The surface this nanobody covers on its target, a Rieske (2Fe-2S) protein from Cytophagaceae, is made mostly of loops, with polar and charged side chains lying beside a cluster of hydrophobic ones. All structures and outcomes here are computed, and none is confirmed by experiment.

Target sequence: MDRQEFLKTCGMACIAGLGVASLLQSCTSSQYVTKSEIEGEYLKVLLTEFSANKKYVLVRAEQLNFPIYLYQVTPTEYSAVWMECTHQGAELSAHGEVLTCPAHGSEFDKTGQVMQGPAQSNLRKFKTKTDSQYVLIHLS

Starting binder: DVQLVESGGGLVQPGGSLRLSCAASESILAFFPMAWYRQGPGEQRELVAVIKSRDSTKYADSVKGRFTISRDNAKNMVYLLMSNLRPEDTAVYYCNRYSSGPWGQGTQVTVSS

Folding the sequences together gives this model.
Amino acid sequence: MDRQEFLKTCGMACIAGLGVASLLQSCTSSQYVTKSEIEGEYLKVLLTEFSANKKYVLVRAEQLNFPIYLYQVTPTEYSAVWMECTHQGAELSAHGEVLTCPAHGSEFDKTGQVMQGPAQSNLRKFKTKTDSQYVLIHLS
Amino acid sequence: DVQLVESGGGLVQPGGSLRLSCAASESILAFFPMAWYRQGPGEQRELVAVIKSRDSTKYADSVKGRFTISRDNAKNMVYLLMSNLRPEDTAVYYCNRYSSGPWGQGTQVTVSS
Repeated sequence: MDRQEFLKTCGMACIAGLGVASLLQSCTSSQYVTKSEIEGEYLKVLLTEFSANKKYVLVRAEQLNFPIYLYQVTPTEYSAVWMECTHQGAELSAHGEVLTCPAHGSEFDKTGQVMQGPAQSNLRKFKTKTDSQYVLIHLS
Repeated sequence: DVQLVESGGGLVQPGGSLRLSCAASESILAFFPMAWYRQGPGEQRELVAVIKSRDSTKYADSVKGRFTISRDNAKNMVYLLMSNLRPEDTAVYYCNRYSSGPWGQGTQVTVSS
């Protein structure tokens, strides 16, 4: 698929009438890491997943029950939040730096803080650290 | 490494009940689906029940309505409540991550008069 076809597909979702969800799915599929692994209690994500133009990724390694929203605050500081809505447990969607619940419209920021109800509690957060190759998310 | 220890099996009469327990050594399992499997004499291991969350469970047709899987993430426990037991439920029961090994020793359930 050449660059022209890809850009037209993403840009023309509303015109086609069929493909809004498909185009959104196609455009948002680049948010998911393709390589991650769990070692002990740590989920490992390559530092090369991030760049100047890619400040967050979604991680769902090894059939995790929900994705993890992993945001790069600095090259050595990361925020990792569990994408289970604190209202009633629906899986969240990520739209840039806002996480939205499709069930009842709760919204959370990039660090899991509640911005809009009905959810009243912040998202579960994980501790993180880095080494020379990875961000390490402590699943606890 | 993560260890899973099954318990609660025993000898029970047809129509009786048992609750099986699965103790996990590490809390990491709270983030994954968990399952009960069973293996009867001379049979292959079969899936009995899966739990992702309180509201996300699946059951084999042969046990639906009679068995209930549950989990307590604070205690690192997964349970299987078995009711209205039948002789064909006789098996060694194992818990594990859904679609994964390695397997523990399991717990024997024997249903006979």

Numbering runs sequentially along each chain and follows no antibody scheme. At the start, binder Phe31 in CDR1 rests against target Trp82, Arg124, Phe126, Leu139 and Ser140, while its backbone hydrogen-bonds to target Asn65. Binder Phe32 lies on target Ile38, Glu62 and Leu64. Each trial edits the template, meaning the best binder so far.

Trial 1 changes phenylalanine 31 to tyrosine and tyrosine 98 to serine. Set against the template, the variant's predicted binding is inferior. Binder Tyr98, in CDR3, only grazes target Gln63, whereas position 31 meets the hydrophobic cluster, where an added hydroxyl may be hard to accommodate. The variant cannot be placed reliably on the target, so this remains a guess.

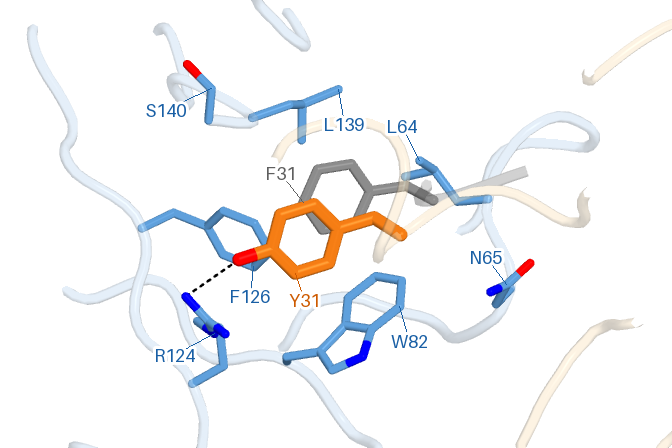
Phenylalanine 31 to tyrosine near target Trp82, Arg124 and Phe126, with the old side chain gray, the new one orange and target residues blue. Each close-up shows one of several predicted models, with close polar atoms joined by dashes; the text goes by what most predictions agree on, which may be fewer bonds.

In trial 2, if you change phenylalanine 31 to isoleucine and serine 99 to leucine, predicted binding goes up sharply. Binder Ile31 keeps the ring's partners, and Leu99 in CDR3 leans on target Glu62, where serine merely brushed target Gln63. The binder shifts, moving its Phe32 off target Ile38 and onto target Leu139. A compact hydrophobe at 31 may seat the loop better, and leucine offers more packing surface, but their shares cannot be separated. Both edits enter the template.

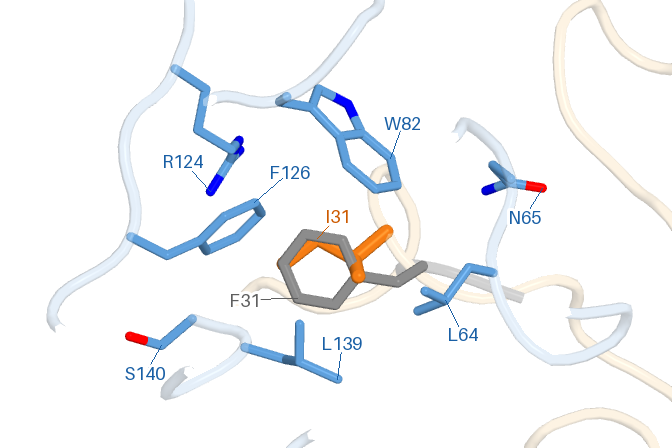
Phenylalanine 31 to isoleucine among target Asn65, Trp82, Phe126 and Leu139.

Trial 3 takes phenylalanine 32 to isoleucine and lysine 52 to asparagine. As modelled, this variant may well bind far less tightly than the template. Binder Phe32 spans target Leu64 and Leu139, while Lys52 in CDR2 hardly reaches target Asn65. Losing the broad ring between two leucines seems the likelier cause, though no dependable complex emerges to show it.

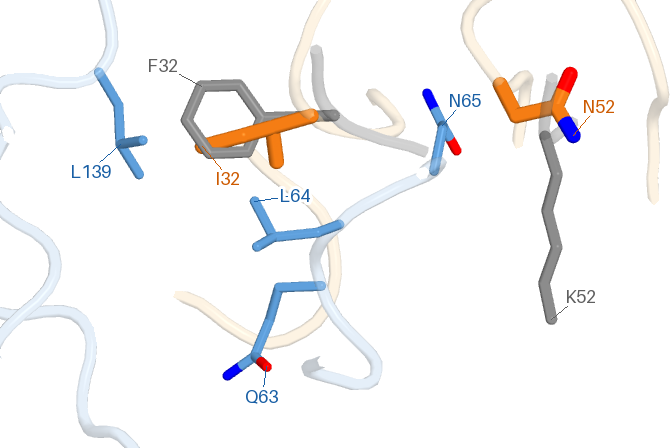
Phenylalanine 32 to isoleucine and lysine 52 to asparagine, with target Leu64, Asn65 and Leu139.

Trial 4 pairs arginine 54 to lysine with leucine 99 to serine, and the predicted interaction suffers greatly. The first edit preserves a charge at the fringe, near target Gln88, Gly89 and Ala90. The second removes the leucine resting on target Glu62. The variant's placement is uncertain, but the result suggests that binder Leu99 contributed to the earlier gain.

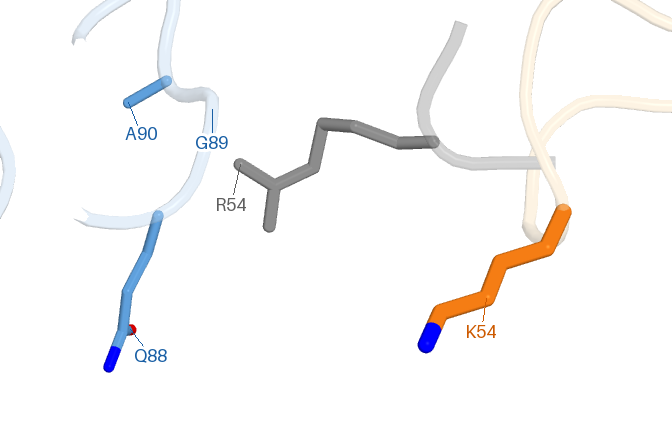
Arginine 54 to lysine near target Gln88, Gly89 and Ala90, with the variant laid onto the template's pose.

Trial 5 combines isoleucine 31 to tyrosine, phenylalanine 32 to proline and tyrosine 98 to methionine. The prediction flags a possible large loss of affinity, with no trustworthy bound arrangement. Tyrosine brings bulk and a hydroxyl to the target's hydrophobic cluster, while proline removes the ring covering target Leu64 and constrains the backbone. Either could unseat CDR1, and the peripheral edit at 98 may also contribute.

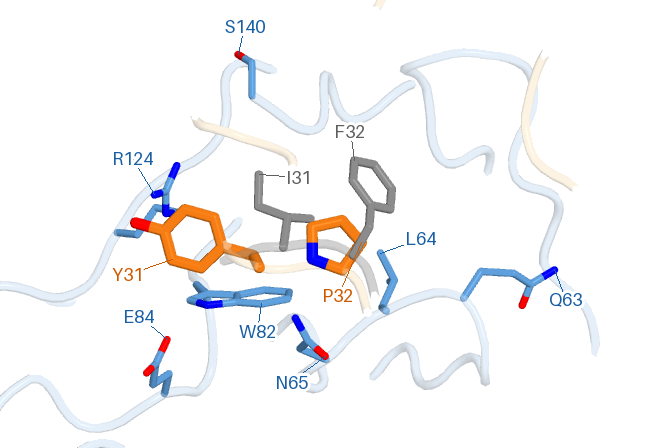
Isoleucine 31 to tyrosine and phenylalanine 32 to proline, overlaid on the template's pose beside target Leu64, Asn65 and Trp82.

Trial 6 changes tyrosine 98 to asparagine and leucine 99 to methionine. Compared with the template, computed binding is far inferior. The old pair touches target Glu62 and Gln63, chiefly through the leucine, and neither replacement holds a lasting contact. The backbones of binder Leu29 and Ser53 also lose bonds to target Asn65, although new bonds form elsewhere. This end of CDR3 may help position the other loops.

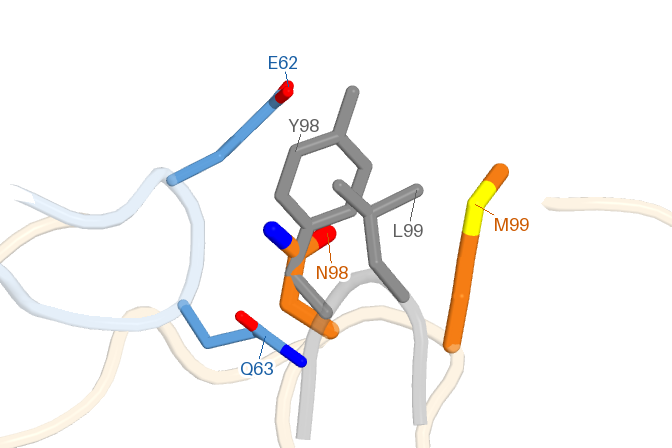
Leucine 99 to methionine and tyrosine 98 to asparagine, facing target Glu62 and Gln63.

In trial 7, if you change isoleucine 31 to glutamine and phenylalanine 32 to serine, expected binding goes down steeply. The original side chains cover target Leu64, Trp82, Phe126 and Leu139, and the variant finds no convincing position. Polar replacements probably gain too little from this oily surface to repay the cost of shedding water.

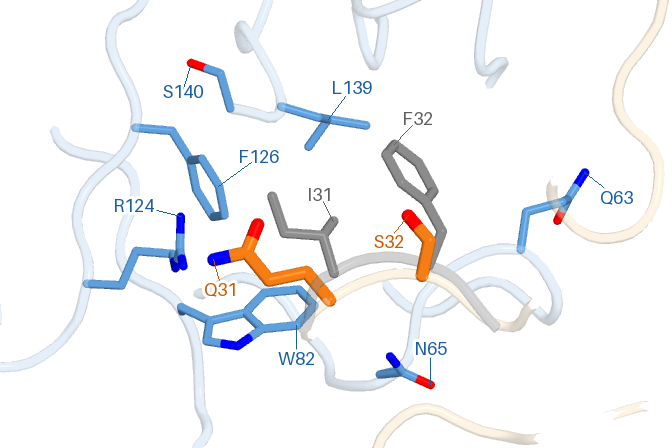
Isoleucine 31 to glutamine and phenylalanine 32 to serine, superimposed on the template's pose near target Trp82, Phe126 and Leu139.

Trial 8 makes three edits: alanine 30 to arginine, serine 53 to alanine and arginine 54 to glycine. By prediction, this variant may well bind more tightly than the template. Binder positions 30 and 53 keep their backbone bonds to target Asn65, Ala53 still lies against target Phe66, and Gly54 gives up a marginal contact. Elsewhere, binder Glu26 leaves the like charge of target Glu41 and forms a salt bridge with target Arg124, while binder Ser27 settles on target Ser140. Better charge pairing may explain the gain. All three edits are carried forward.

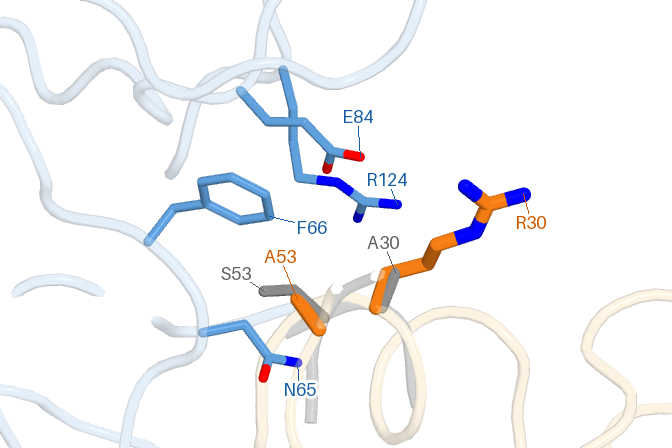
Alanine 30 to arginine and serine 53 to alanine, with target Asn65, Phe66, Glu84 and Arg124.

Trial 9 takes isoleucine 31 to valine and phenylalanine 32 to alanine. The modelled interaction suffers badly, and the bound geometry becomes unclear. Both residues stay nonpolar, but they offer less surface to target Trp82, Phe126, Leu64 and Leu139. This pair apparently needs enough volume as well as hydrophobicity.

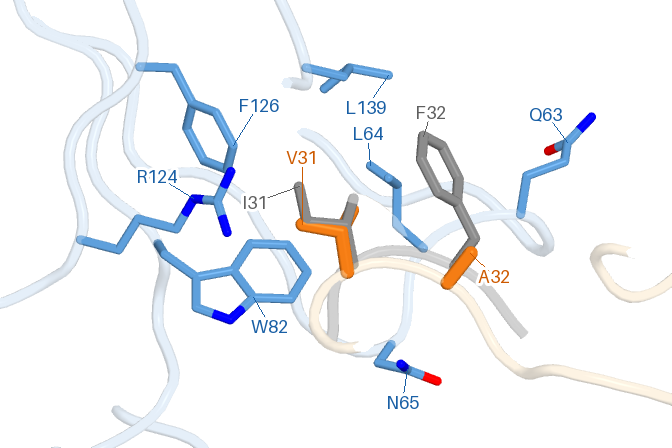
Isoleucine 31 to valine and phenylalanine 32 to alanine beside target Leu64, Trp82 and Leu139.

Trial 10 introduces serine 27 to tryptophan and leucine 29 to aspartate, both in CDR1. The computed flag is a possible large drop in affinity. Binder position 27 trades its fit against target Ser140 for a glancing touch on target Arg124, and position 29 loses its backbone bond to target Asn65. The salt bridge from binder Glu26 also disappears, suggesting that the new bulk or charge disturbs this stretch of loop.

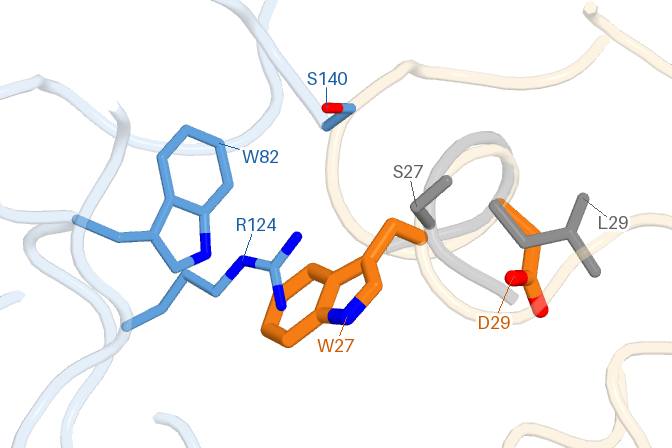
Serine 27 to tryptophan and leucine 29 to aspartate near target Trp82, Arg124 and Ser140.

Trial 11 changes arginine 30 to threonine and phenylalanine 32 to histidine. Set beside the template, the variant is predicted to be an inferior binder. Its Thr30 adds a hydrogen bond to target Arg124, and its His32 adds one to the backbone of target Gln63. However, histidine no longer covers target Leu64 and Leu139, and the new polar bonds may not make up for that lost burial.

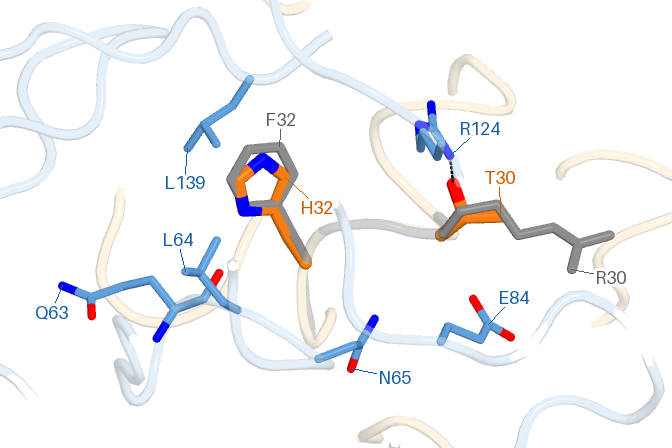
Phenylalanine 32 to histidine and arginine 30 to threonine, with target Gln63, Leu64, Arg124 and Leu139.

In trial 12, if you change isoleucine 31 to leucine and alanine 53 to histidine, computed binding goes down. Binder Leu31 meets the same cluster as isoleucine, and His53 retains the contacts with target Asn65 and Phe66. The contacts do not explain this loss.

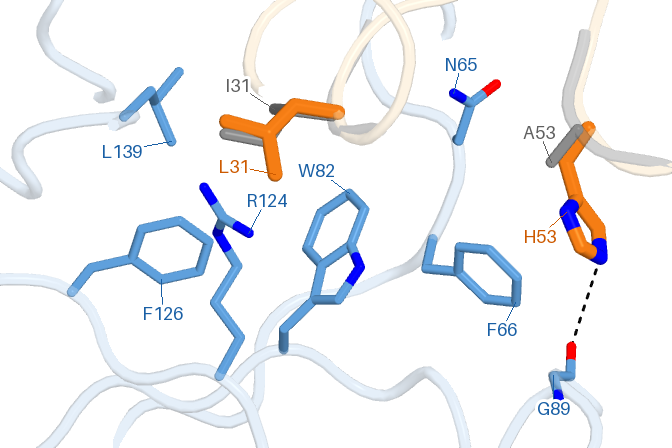
Isoleucine 31 to leucine and alanine 53 to histidine among target Asn65, Phe66, Trp82 and Phe126.

Trial 13 joins glutamate 26 to arginine, alanine 53 to serine and leucine 99 to tyrosine in one variant, which is predicted to bind much less tightly than the template. Binder Arg26 cannot form the salt bridge with target Arg124 and instead hydrogen-bonds to target Ser140. Binder Tyr99 keeps target Gln63 but loses target Glu62, while position 53 retains its partners. The charge reversal and the altered CDR3 packing are both plausible causes.

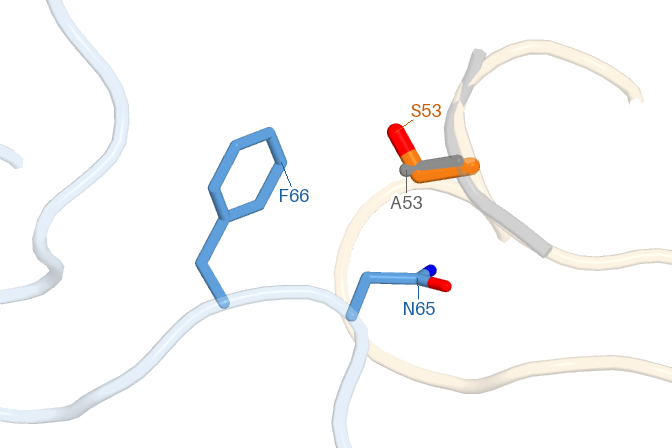
Alanine 53 to serine against target Asn65 and Phe66.

Trial 14 takes arginine 30 to tyrosine and leucine 99 to arginine, and the predicted interaction suffers. Binder Tyr30 lies against target Arg124 and hydrogen-bonds to it, and binder Arg99 forms a salt bridge with target Glu62 in place of leucine's packing. Meanwhile, binder Glu26 loses target Arg124, and binder Ser27 leaves target Ser140. The new contacts may be worth less than those they displace.

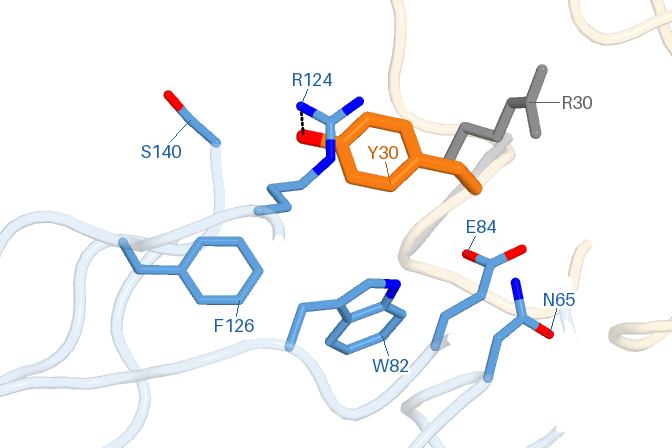
Arginine 30 to tyrosine near target Asn65, Glu84 and Arg124.

Trial 15 changes leucine 29 to phenylalanine and proline 33 to isoleucine. The prediction flags a possible affinity gain. Binder Ile33 keeps proline's packing along target Gln63, Leu64 and Asn65, and adds a backbone-to-backbone hydrogen bond with that glutamine. Unlike proline, isoleucine has a backbone NH to donate, which offers a likely explanation. Binder Phe29 loses its predecessor's bond to target Asn65 and only skims that residue. Both edits join the template.

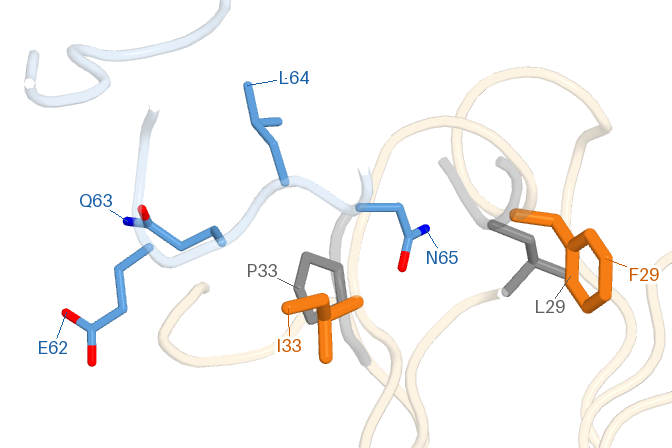
Proline 33 to isoleucine and leucine 29 to phenylalanine, with target Gln63, Leu64 and Asn65.

Trial 16 combines glutamate 26 to alanine, phenylalanine 29 to isoleucine and tyrosine 98 to lysine. Against the template, modelled binding is inferior. Binder positions 29 and 98 make only faint contact before and after. The clearest change is the lost salt bridge between binder Glu26 and target Arg124, which again suggests that the acid is useful.

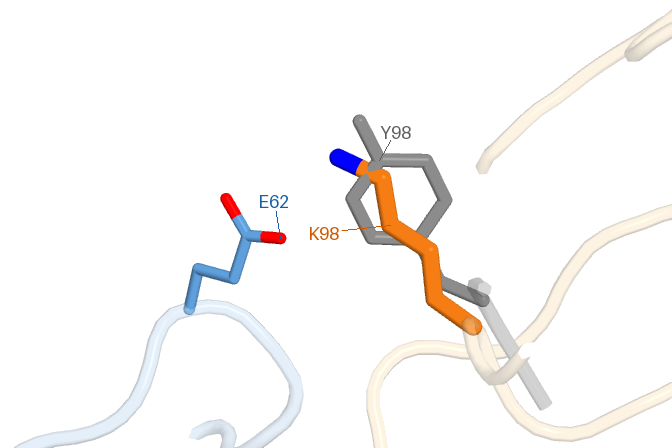
Tyrosine 98 to lysine beside target Glu62.

In trial 17, if you change phenylalanine 32 to tyrosine and isoleucine 33 to asparagine, predicted binding falls. Binder Tyr32 still covers target Leu64 and Leu139. Binder Asn33 keeps the main-chain bond with target Gln63 and adds bonds to the backbone of target Glu62 and Leu64, but stops packing against that leucine. Polar groups near this hydrophobic spot may cost more than their bonds return.

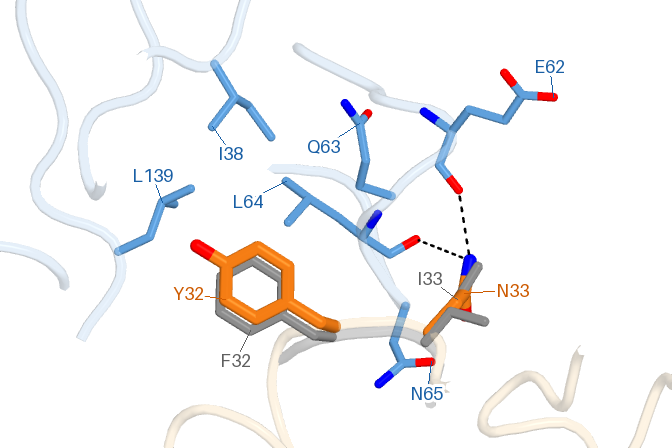
Phenylalanine 32 to tyrosine and isoleucine 33 to asparagine near target Glu62, Gln63, Leu64 and Leu139.

Trial 18 takes isoleucine 33 to proline and alanine 53 to serine. As computed, this variant may well bind less tightly than the template. Binder Ser53 keeps alanine's contacts, and Pro33 preserves the packing but loses the backbone bond with target Gln63. This supports a role for that bond, although the accompanying serine prevents a clean test.

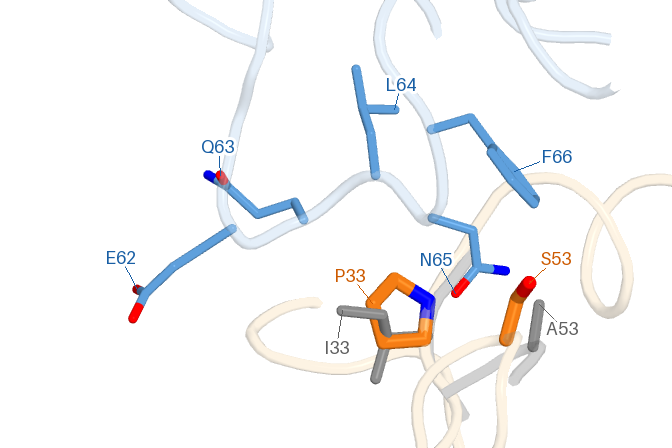
Isoleucine 33 to proline and alanine 53 to serine along target Gln63, Leu64, Asn65 and Phe66.

The best design overall is the variant from trial 15, which also carries the edits of trials 2 and 8. It is predicted to bind far better than the starting nanobody, and its interface is modelled with confidence.

Final binder: DVQLVESGGGLVQPGGSLRLSCAASESIFRIFIMAWYRQGPGEQRELVAVIKAGDSTKYADSVKGRFTISRDNAKNMVYLLMSNLRPEDTAVYYCNRYLSGPWGQGTQVTVSS

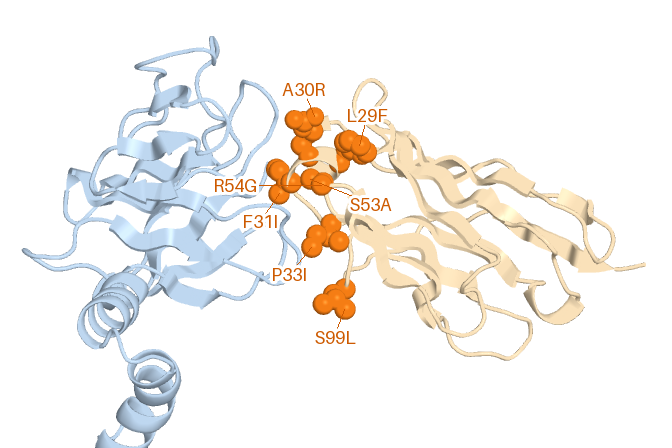
The whole final complex, with the target pale blue, the binder pale orange and the side chains that differ from the start as orange spheres.

The predictions favor a binder whose CDR1 positions 31 to 33 carry the interface with sizeable hydrophobic side chains: isoleucine at 31 against target Trp82 and Phe126, phenylalanine at 32 across target Leu64 and Leu139, and isoleucine at 33, with its backbone free to pair with target Gln63. Target Asn65 anchors backbone hydrogen bonds from binder positions 30, 31, 32 and 53.

Around that core, the favored binder has an acid at 26 for target Arg124, a small residue at 27 beside target Ser140, and arginine at 30, which pairs with target Glu84 in the final complex. Alanine at 53 lies against target Phe66, and leucine at 99 against target Glu62 and Gln63. Because the edits come in groups, each individual preference is an inference. The predictions argue against shrinking the core or making it polar, placing proline in it, removing the acid at 26 or the leucine at 99, and trading established packing for extra hydrogen bonds or salt bridges.